The target was a helix-turn-helix DNA binding domain protein from Caudoviricetes.

Target sequence: MTTKIPAPRIPLSPLTAIENFLDVWGDPHLLYDIAGQLTCREFEALADLMLSLGADPGTVAEFEEAHASQDECGDMHCQCEHEECIKEREV

Starting minibinder sequence: HLRDKPKPLTPPRLRMLKSRRRHLVENMAPIIRGARELRLAEGASPKVASEHAAIVARNARDLIEVLHRRINA

Co-folded model of the target and the binder:
Amino acid sequence: MTTKIPAPRIPLSPLTAIENFLDVWGDPHLLYDIAGQLTCREFEALADLMLSLGADPGTVAEFEEAHASQDECGDMHCQCEHEECIKEREV
Amino acid sequence: HLRDKPKPLTPPRLRMLKSRRRHLVENMAPIIRGARELRLAEGASPKVASEHAAIVARNARDLIEVLHRRINA
């Protein structure tokens, strides 16, 4: 199924919904372009969901490797220690 | 986070993330049901399959939230 699916108002079947999610988010150009722009928390959320839906662990590992090689969470102190984010968000 | 957020997304990337977040929100229910069905097909008990679906639901909601924050950053 390589044809782009229109934005459906009709619910996809459960398995088709999973395949569509993984196909959409599995676009290598998107993943590698965004991997360097995501915080560690954002990357982990995406990877966790992909893996929990049955994504190929090797594909996720390649994505993780691309993210780690361009790792920017260590560039900003807050992403390594969300405690500072919590402190800053303290209202 | 005490410093600047990660590099800002270009307008085309931001628009794409908005669209993909919206699609995830709209398809969240069938995705969660599909996760349960996959575990049942693999032989998991109904309880284990439902626990897996709950994990998927939490992961999906977490992703939706972090994307929301990124889009509005």

Every structure and outcome described here came from computational prediction, and none from a laboratory measurement.

The first candidate carried p.His1Tyr + p.Arg70His. In the starting design, which served as the template, His1 grazed target Met76 and His77, while Arg70, in the second helix, formed a salt bridge with target Glu42 and a hydrogen bond to the target's Gln37 backbone. Following these substitutions, predicted binding was reduced. The binder could not be placed reliably, possibly because histidine, shorter and mostly uncharged, could not reproduce the arginine's bonds.

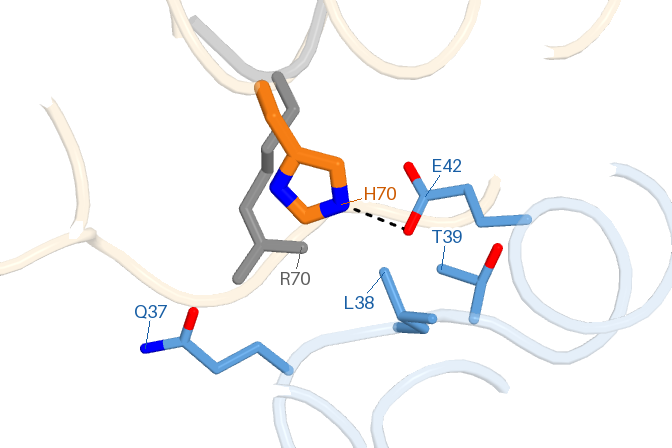
Binder p.Arg70His with target Gln37, Thr39 and Glu42, showing the old side chain in gray, the new one in orange and target residues in blue. Dashes in these pictures mark polar contacts in a single prediction; the text follows the consensus of the predictions, so the two can differ.

The next candidate combined p.Met16Phe + p.Arg20Tyr + p.Leu67Val. Met16 had touched target Leu30, Arg20 target Val24, Trp25 and Leu30, and Leu67 target Trp25. The predicted affinity was essentially unaltered, and the template was kept. Both new rings, on the first helix, lay against target Val24 and Trp25, with Tyr20 hydrogen-bonding to the latter, whereas Val67 made no lasting contact. Gains and losses may have cancelled.

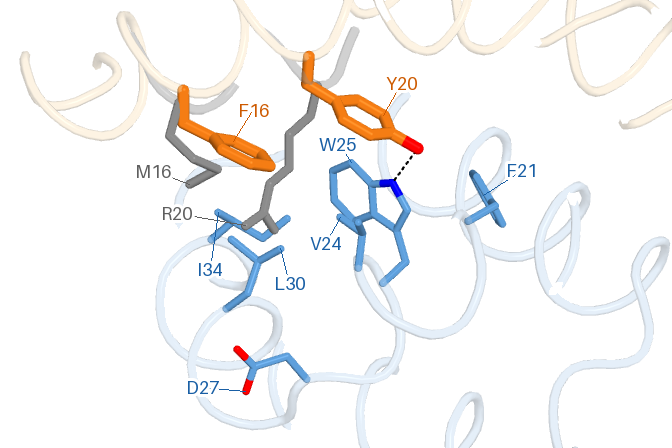
Binder p.Met16Phe + p.Arg20Tyr with target Val24, Trp25 and Leu30.

In p.Arg13His + p.Arg69Lys + p.Arg70Gln, Arg13 and Arg70 had been paired with target Asp33 and Glu42, respectively, while Arg69 had no regular partner. Adding these substitutions was expected to weaken binding. His13 hydrogen-bonded to target Asp33, Lys69 stayed free, and Gln70 only brushed target Gln37. The loss of charge pairing with the acidic target was a likely cause.

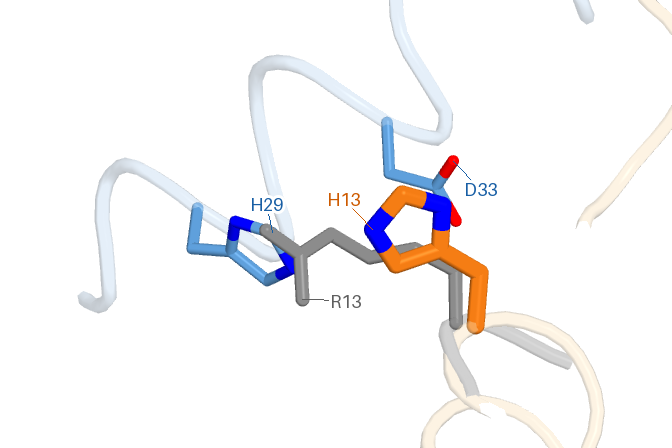
Binder p.Arg13His with target His29 and Asp33, the template overlaid on the candidate's pose.

Candidate p.Arg3Lys + p.Pro30Ala + p.Val66Ile changed an unengaged loop arginine, a proline resting on target Ala17 and a valine against target Glu42. It appeared to have no real effect on modelled binding and was not adopted. Ile66 preserved the valine's contact, while Ala30 only skimmed the target, suggesting that the proline's packing mattered little.

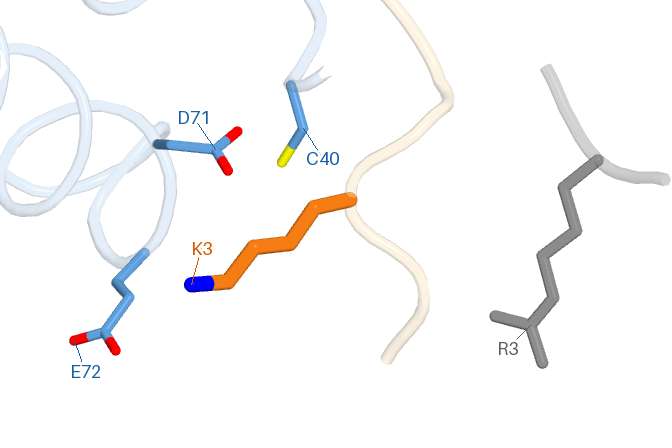
Binder p.Arg3Lys with target Cys40, Asp71 and Glu72, the template overlaid on the candidate's pose.

The pair p.Leu2Lys + p.Ala60Phe replaced a loop leucine without a stable partner and a second-helix alanine facing target Leu49. Relative to the template, it was predicted to bind worse. No dependable arrangement of the complex emerged. A phenyl ring may have been too bulky for the alanine's site, although its effect was not separated from the lysine's.

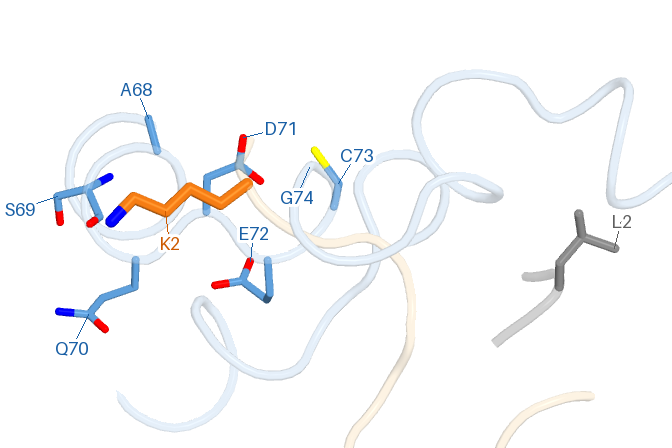
Binder p.Leu2Lys with target Ala68 to Gly74, the candidate overlaid on the template's pose.

Next came p.Gly34Asn + p.Asn59Glu + p.Arg70Gln. Gly34 had lightly touched target Pro14, Leu15 and Ile18, Asn59 had lain against target Asp48 and Leu49, and Arg70 had bonded to target Gln37 and Glu42. Computed affinity after these substitutions was reduced. The binder shifted, with Asn34 against target Leu15 and Ile18, Glu59 hydrogen-bonded to target Ser52, and Gln70 touching target Glu42 without a salt bridge. Crowding, a new negative charge beside target Asp48 and the missing arginine could each have contributed.

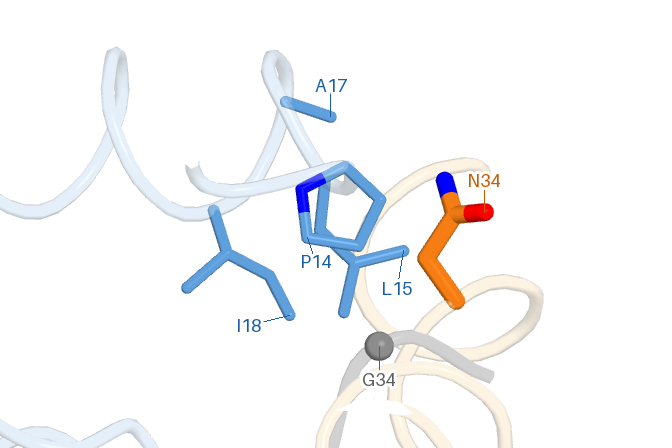
Binder p.Gly34Asn with target Pro14, Leu15, Ala17 and Ile18.

Candidate p.His52Ser + p.Arg70Gln altered the same arginine and a histidine that had packed against target Ser52 and hydrogen-bonded to its backbone. Following the change, modelled binding was reduced, and the binder's placement became uncertain. Every candidate lacking Arg70 had so far fared worse, which implicated that residue, although it was never replaced alone.

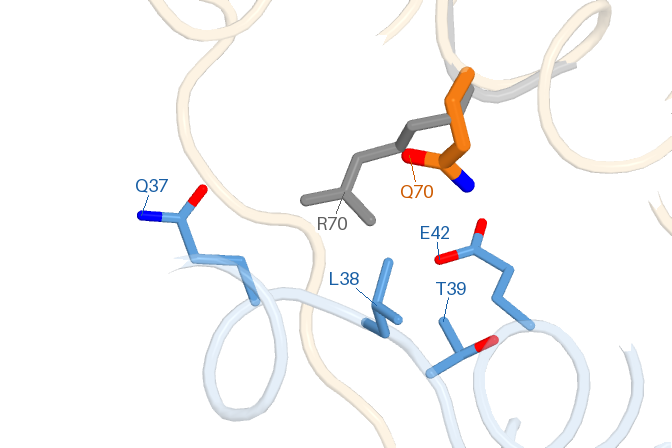
Binder p.Arg70Gln with target Gln37 and Glu42, the candidate overlaid on the template's pose.

The combination p.Leu2Tyr + p.Asn27Tyr + p.Ala41Arg involved peripheral residues: Asn27 had grazed target Leu12, and the others had no consistent contact. The predicted affinity improved, and this candidate became the template. Tyr27 packed against target Leu12, binder Tyr2 and Arg41 brushed target Cys40 and Leu15, respectively, and binder Lys7 gained a hydrogen bond to the target's Gln70 backbone. Covering a hydrophobic leucine with an aromatic ring plausibly helped, but the gain belonged to the set.

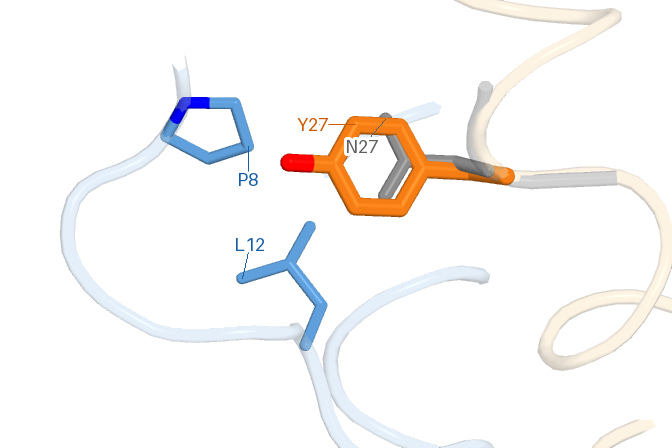
Binder p.Asn27Tyr with target Pro8 and Leu12.

This template then received p.Leu9Asn + p.Arg13Tyr + p.Glu26Tyr. Leu9 and Arg13 had contacted target Gln37, Arg13 also pairing with target Asp33, and Glu26 had touched target Pro8. Adding the substitutions was expected to make little difference to binding, and they were not kept. Asn9 disengaged, Tyr13 met target Ile34 and Gln37, Tyr26 met target Arg9, and the binder's N-terminal loop changed partners. New packing may have compensated for the lost salt bridge.

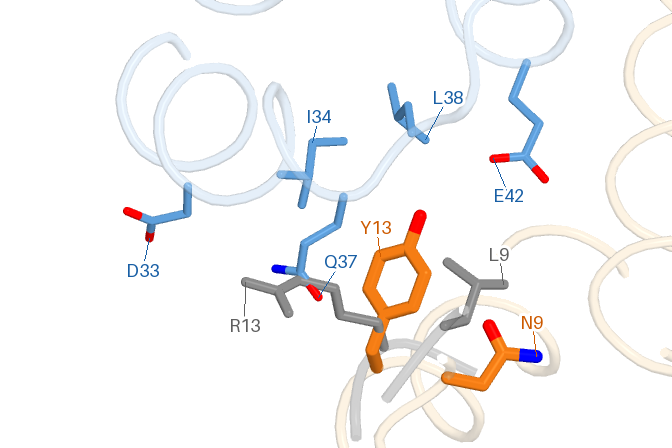
Binder p.Leu9Asn + p.Arg13Tyr with target Asp33, Ile34 and Gln37.

Candidate p.Leu9Gln + p.Arg13Glu + p.Glu37Arg changed the same partners of target Gln37 and Asp33, along with a glutamate just reaching target Leu15. It appeared to impair modelled binding severely. No credible placement was obtained. Glutamate at binder position 13 would set a negative charge beside target Asp33, a repulsion that tyrosine had not introduced, though the other substitutions may have added to the loss.

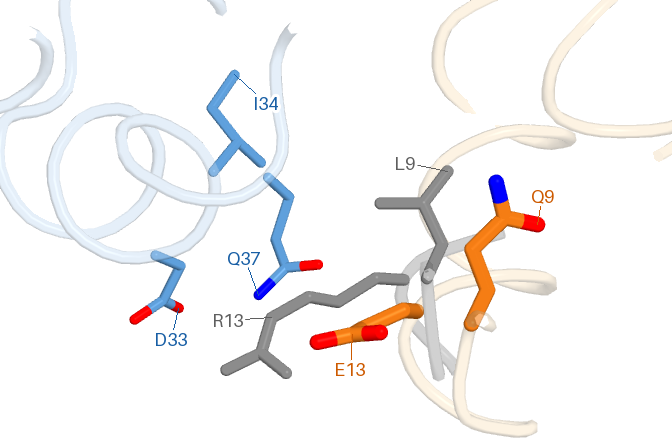
Binder p.Leu9Gln + p.Arg13Glu with target Asp33, Ile34 and Gln37.

In p.Leu24Val + p.Asn59Ser, the leucine had packed against target Phe21 and Leu49, and the asparagine had hydrogen-bonded to the target's Ser52 and Asp48 backbone. Relative to the template, the candidate was predicted to bind far worse. The complex could not be modelled with confidence. Both replacements were shorter, so hydrophobic packing and polar bonds may have been lost together.

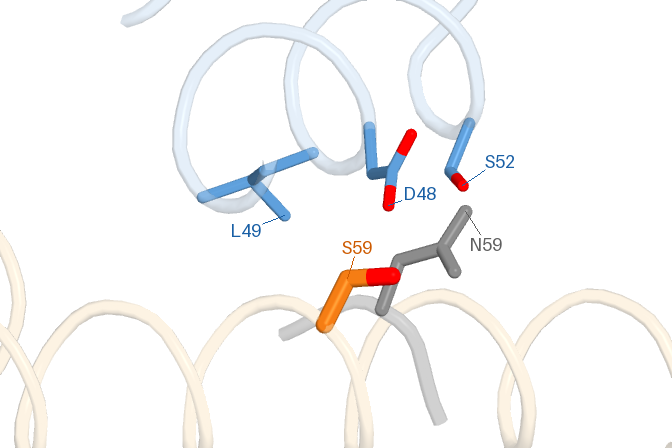
Binder p.Asn59Ser with target Asp48, Leu49 and Ser52.

The set p.Tyr27Ser + p.Leu67Pro + p.Arg70Pro replaced side chains that had engaged target Leu12, Trp25 and Glu42, respectively. Predicted affinity afterwards was greatly reduced, and the binder had no well-defined position. Proline lacks the backbone amide hydrogen that a helix needs, so the end of the second helix was probably disrupted, in addition to the removal of those side chains.

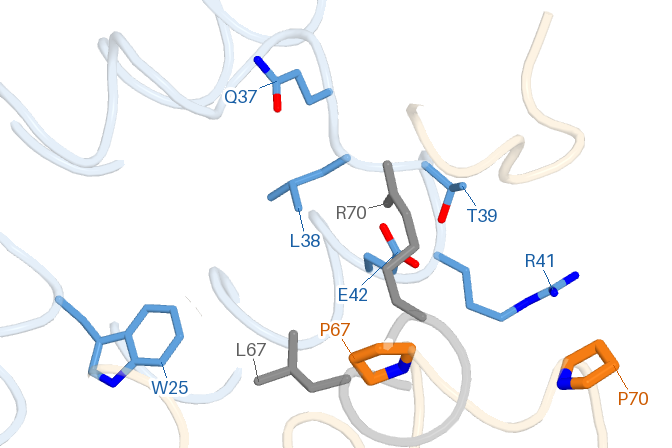
Binder p.Leu67Pro + p.Arg70Pro with target Trp25, Gln37 and Glu42, the candidate overlaid on the template's pose.

The single substitution p.Arg20Leu removed a first-helix arginine that had lain on target Val24 and Trp25 and hydrogen-bonded to the valine's backbone. Following it, predicted binding was enhanced, and the candidate became the template. Leu20 nestled against target Phe21, Trp25 and Leu46, and binder Met16 reached target Trp25 and Ile34, although some contacts elsewhere lapsed. This hydrophobic patch apparently suited a compact nonpolar side chain better than a charged one. The larger tyrosine, tried earlier with other substitutions, had not engaged target Phe21 or Leu46.

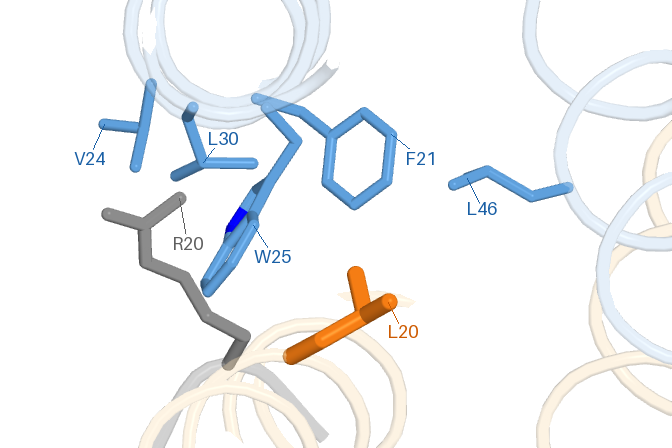
Binder p.Arg20Leu with target Phe21, Val24, Trp25 and Leu46.

In p.Leu17Phe + p.Ala60Ile, the leucine had contacted target Ile34, while the alanine by now only grazed target Leu49. The computed affinity improved, and both substitutions entered the template. Phe17 packed against target Leu38 and Ile60 against target Leu49, while binder Leu9 and Leu24 lost touch with target Gln37 and Leu49, respectively. Either larger side chain may have filled spare space, with isoleucine perhaps fitting where phenylalanine had been too bulky.

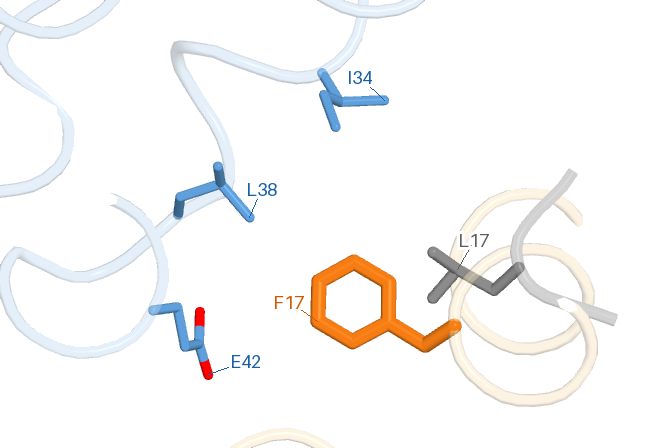
Binder p.Leu17Phe with target Ile34, Leu38 and Glu42.

Candidate p.Arg41Lys exchanged the binder arginine that now rested on target Leu15. Adding it was expected to leave binding much the same, and the template was retained. Lys41 only brushed that leucine, and binder Glu37 also lost its packing there, suggesting that these edge contacts contributed little.

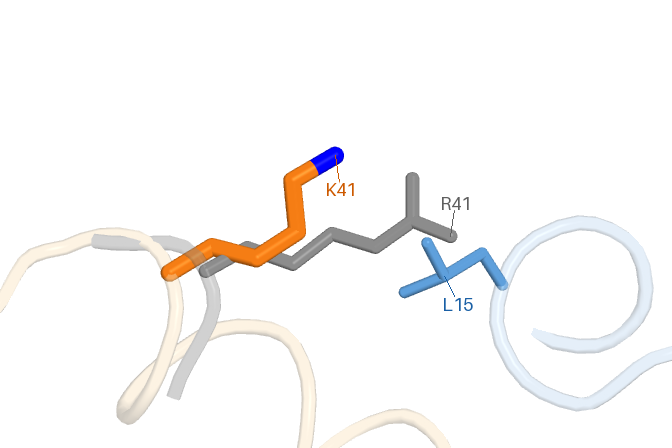
Binder p.Arg41Lys with target Leu15.

In p.Arg3Gln + p.Ser19Ala + p.Val56Ala, Arg3 had been unengaged, Ser19 had touched target Trp25, and Val56 had lain on target Ser52 and Leu53. The set appeared to have no appreciable effect on predicted binding and was not carried forward. Ala19 kept the serine's contact, but Ala56 scarcely reached the target, and binder His52 parted from target Ser52. This end of the second helix therefore seemed tolerant of looser packing.

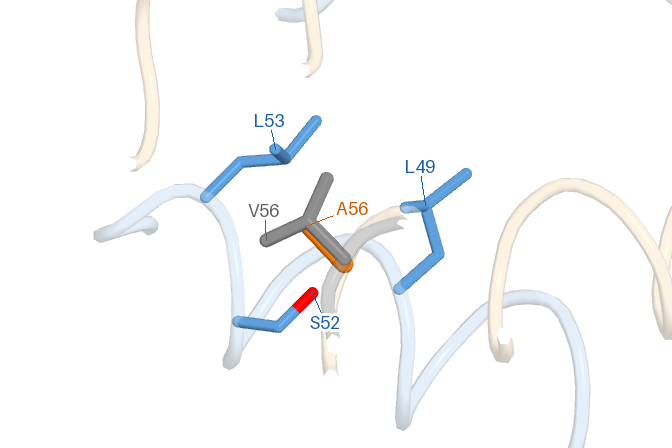
Binder p.Val56Ala with target Leu49, Ser52 and Leu53.

The substitution p.Gly34Trp replaced the first-helix glycine lying close to target Pro14, Leu15 and Ile18. Relative to the template, it was predicted to bind far worse. Trp34 packed against those residues, but the binder moved, and its Ser19, Ile31 and Glu37 lost contact with target Trp25, Ala17 and Leu15, respectively. The helices probably approached too closely here to admit an indole ring without disturbing the wider fit.

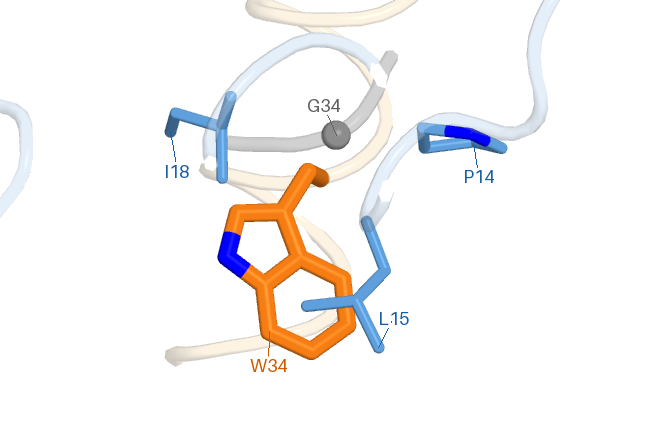
Binder p.Gly34Trp with target Pro14, Leu15 and Ile18.

Candidate p.Leu24Tyr + p.Arg33Glu changed residues lying against target Phe21 and Pro14, respectively. Modelled affinity after the change was sharply reduced. Both contacts persisted and Tyr24 hydrogen-bonded to target Trp25, yet the binder shifted, separating its Met16 and Ser19 from that tryptophan and its Leu20 from target Phe21. The tyrosine may have wedged the hydrophobic core apart, although extra negative charge facing an acidic target could also have counted.

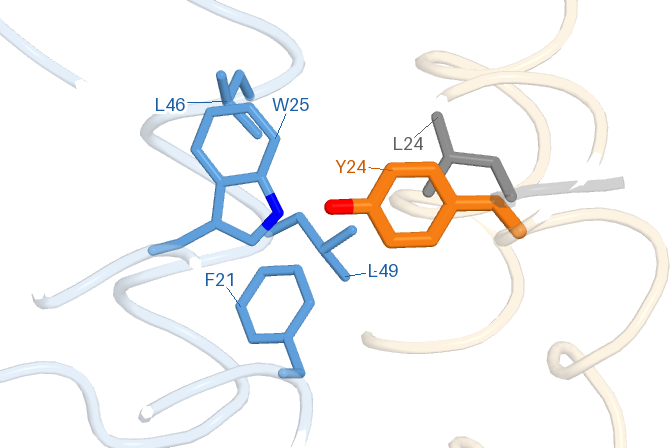
Binder p.Leu24Tyr with target Phe21, Trp25, Leu46 and Leu49.

The pair p.Arg3Lys + p.Gly34Ala altered the free loop arginine and the glycine near target Pro14, Leu15 and Ile18. Following these substitutions, predicted binding was largely unaltered, and the template stood. Lys3 grazed target Asp75 and Ala34 packed against target Pro14 and Ile18, while binder Tyr27, Pro30 and Arg33 lost contacts. A methyl group was apparently small enough to be accommodated, without net benefit.

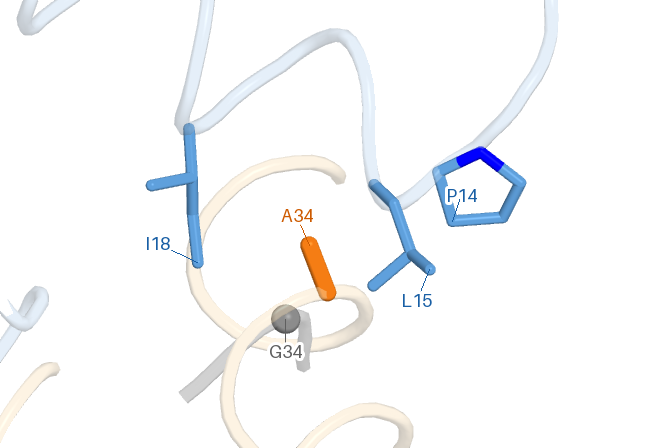
Binder p.Gly34Ala with target Pro14, Leu15 and Ile18.

The best design overall carried p.Leu2Tyr + p.Leu17Phe + p.Arg20Leu + p.Asn27Tyr + p.Ala41Arg + p.Ala60Ile. It was predicted to bind far better than the starting design, through a confidently modelled interface.

Final sequence: HYRDKPKPLTPPRLRMFKSLRRHLVEYMAPIIRGARELRLREGASPKVASEHAAIVARNIRDLIEVLHRRINA

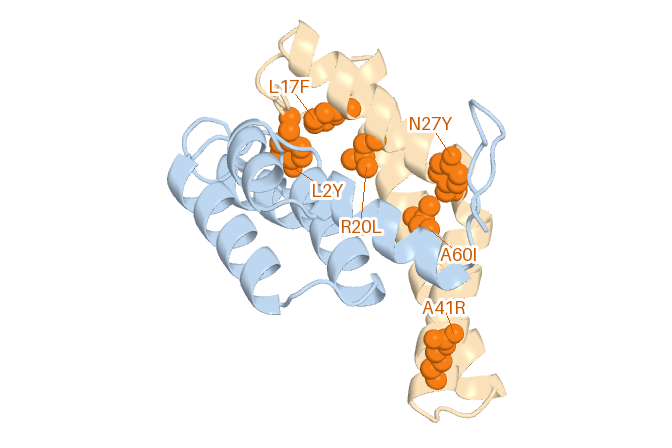
The whole final complex, with the target in pale blue, the binder in pale orange and side chains differing from the start as orange spheres.

Taken together, the predictions favored a closely fitted nonpolar face against the target's Phe21, Trp25, Leu38 and Leu49. Leucine at binder position 20 was the only gain isolated by a single substitution. Binder Phe17 and Ile60 were favored as a pair, and Tyr27, covering target Leu12, as part of a set. Size mattered alongside chemistry: binder position 34 accepted glycine or alanine but not tryptophan, and candidates with valine or tyrosine in place of Leu24, or phenylalanine at position 60, fared worse, though each carried another substitution.

Around this core, the predictions favored keeping binder Arg70 against target Glu42 and, more tentatively, binder Asn59 beside target Asp48 and Ser52. Binder position 13 suited arginine paired with target Asp33, with tyrosine tolerated in one combination, while positions 3, 30, 41, 56 and 66 accepted modest changes. The results argued against acidic side chains facing target carboxylates, prolines late in the second helix, and bulky residues that gained local contacts by displacing the rest of the binder.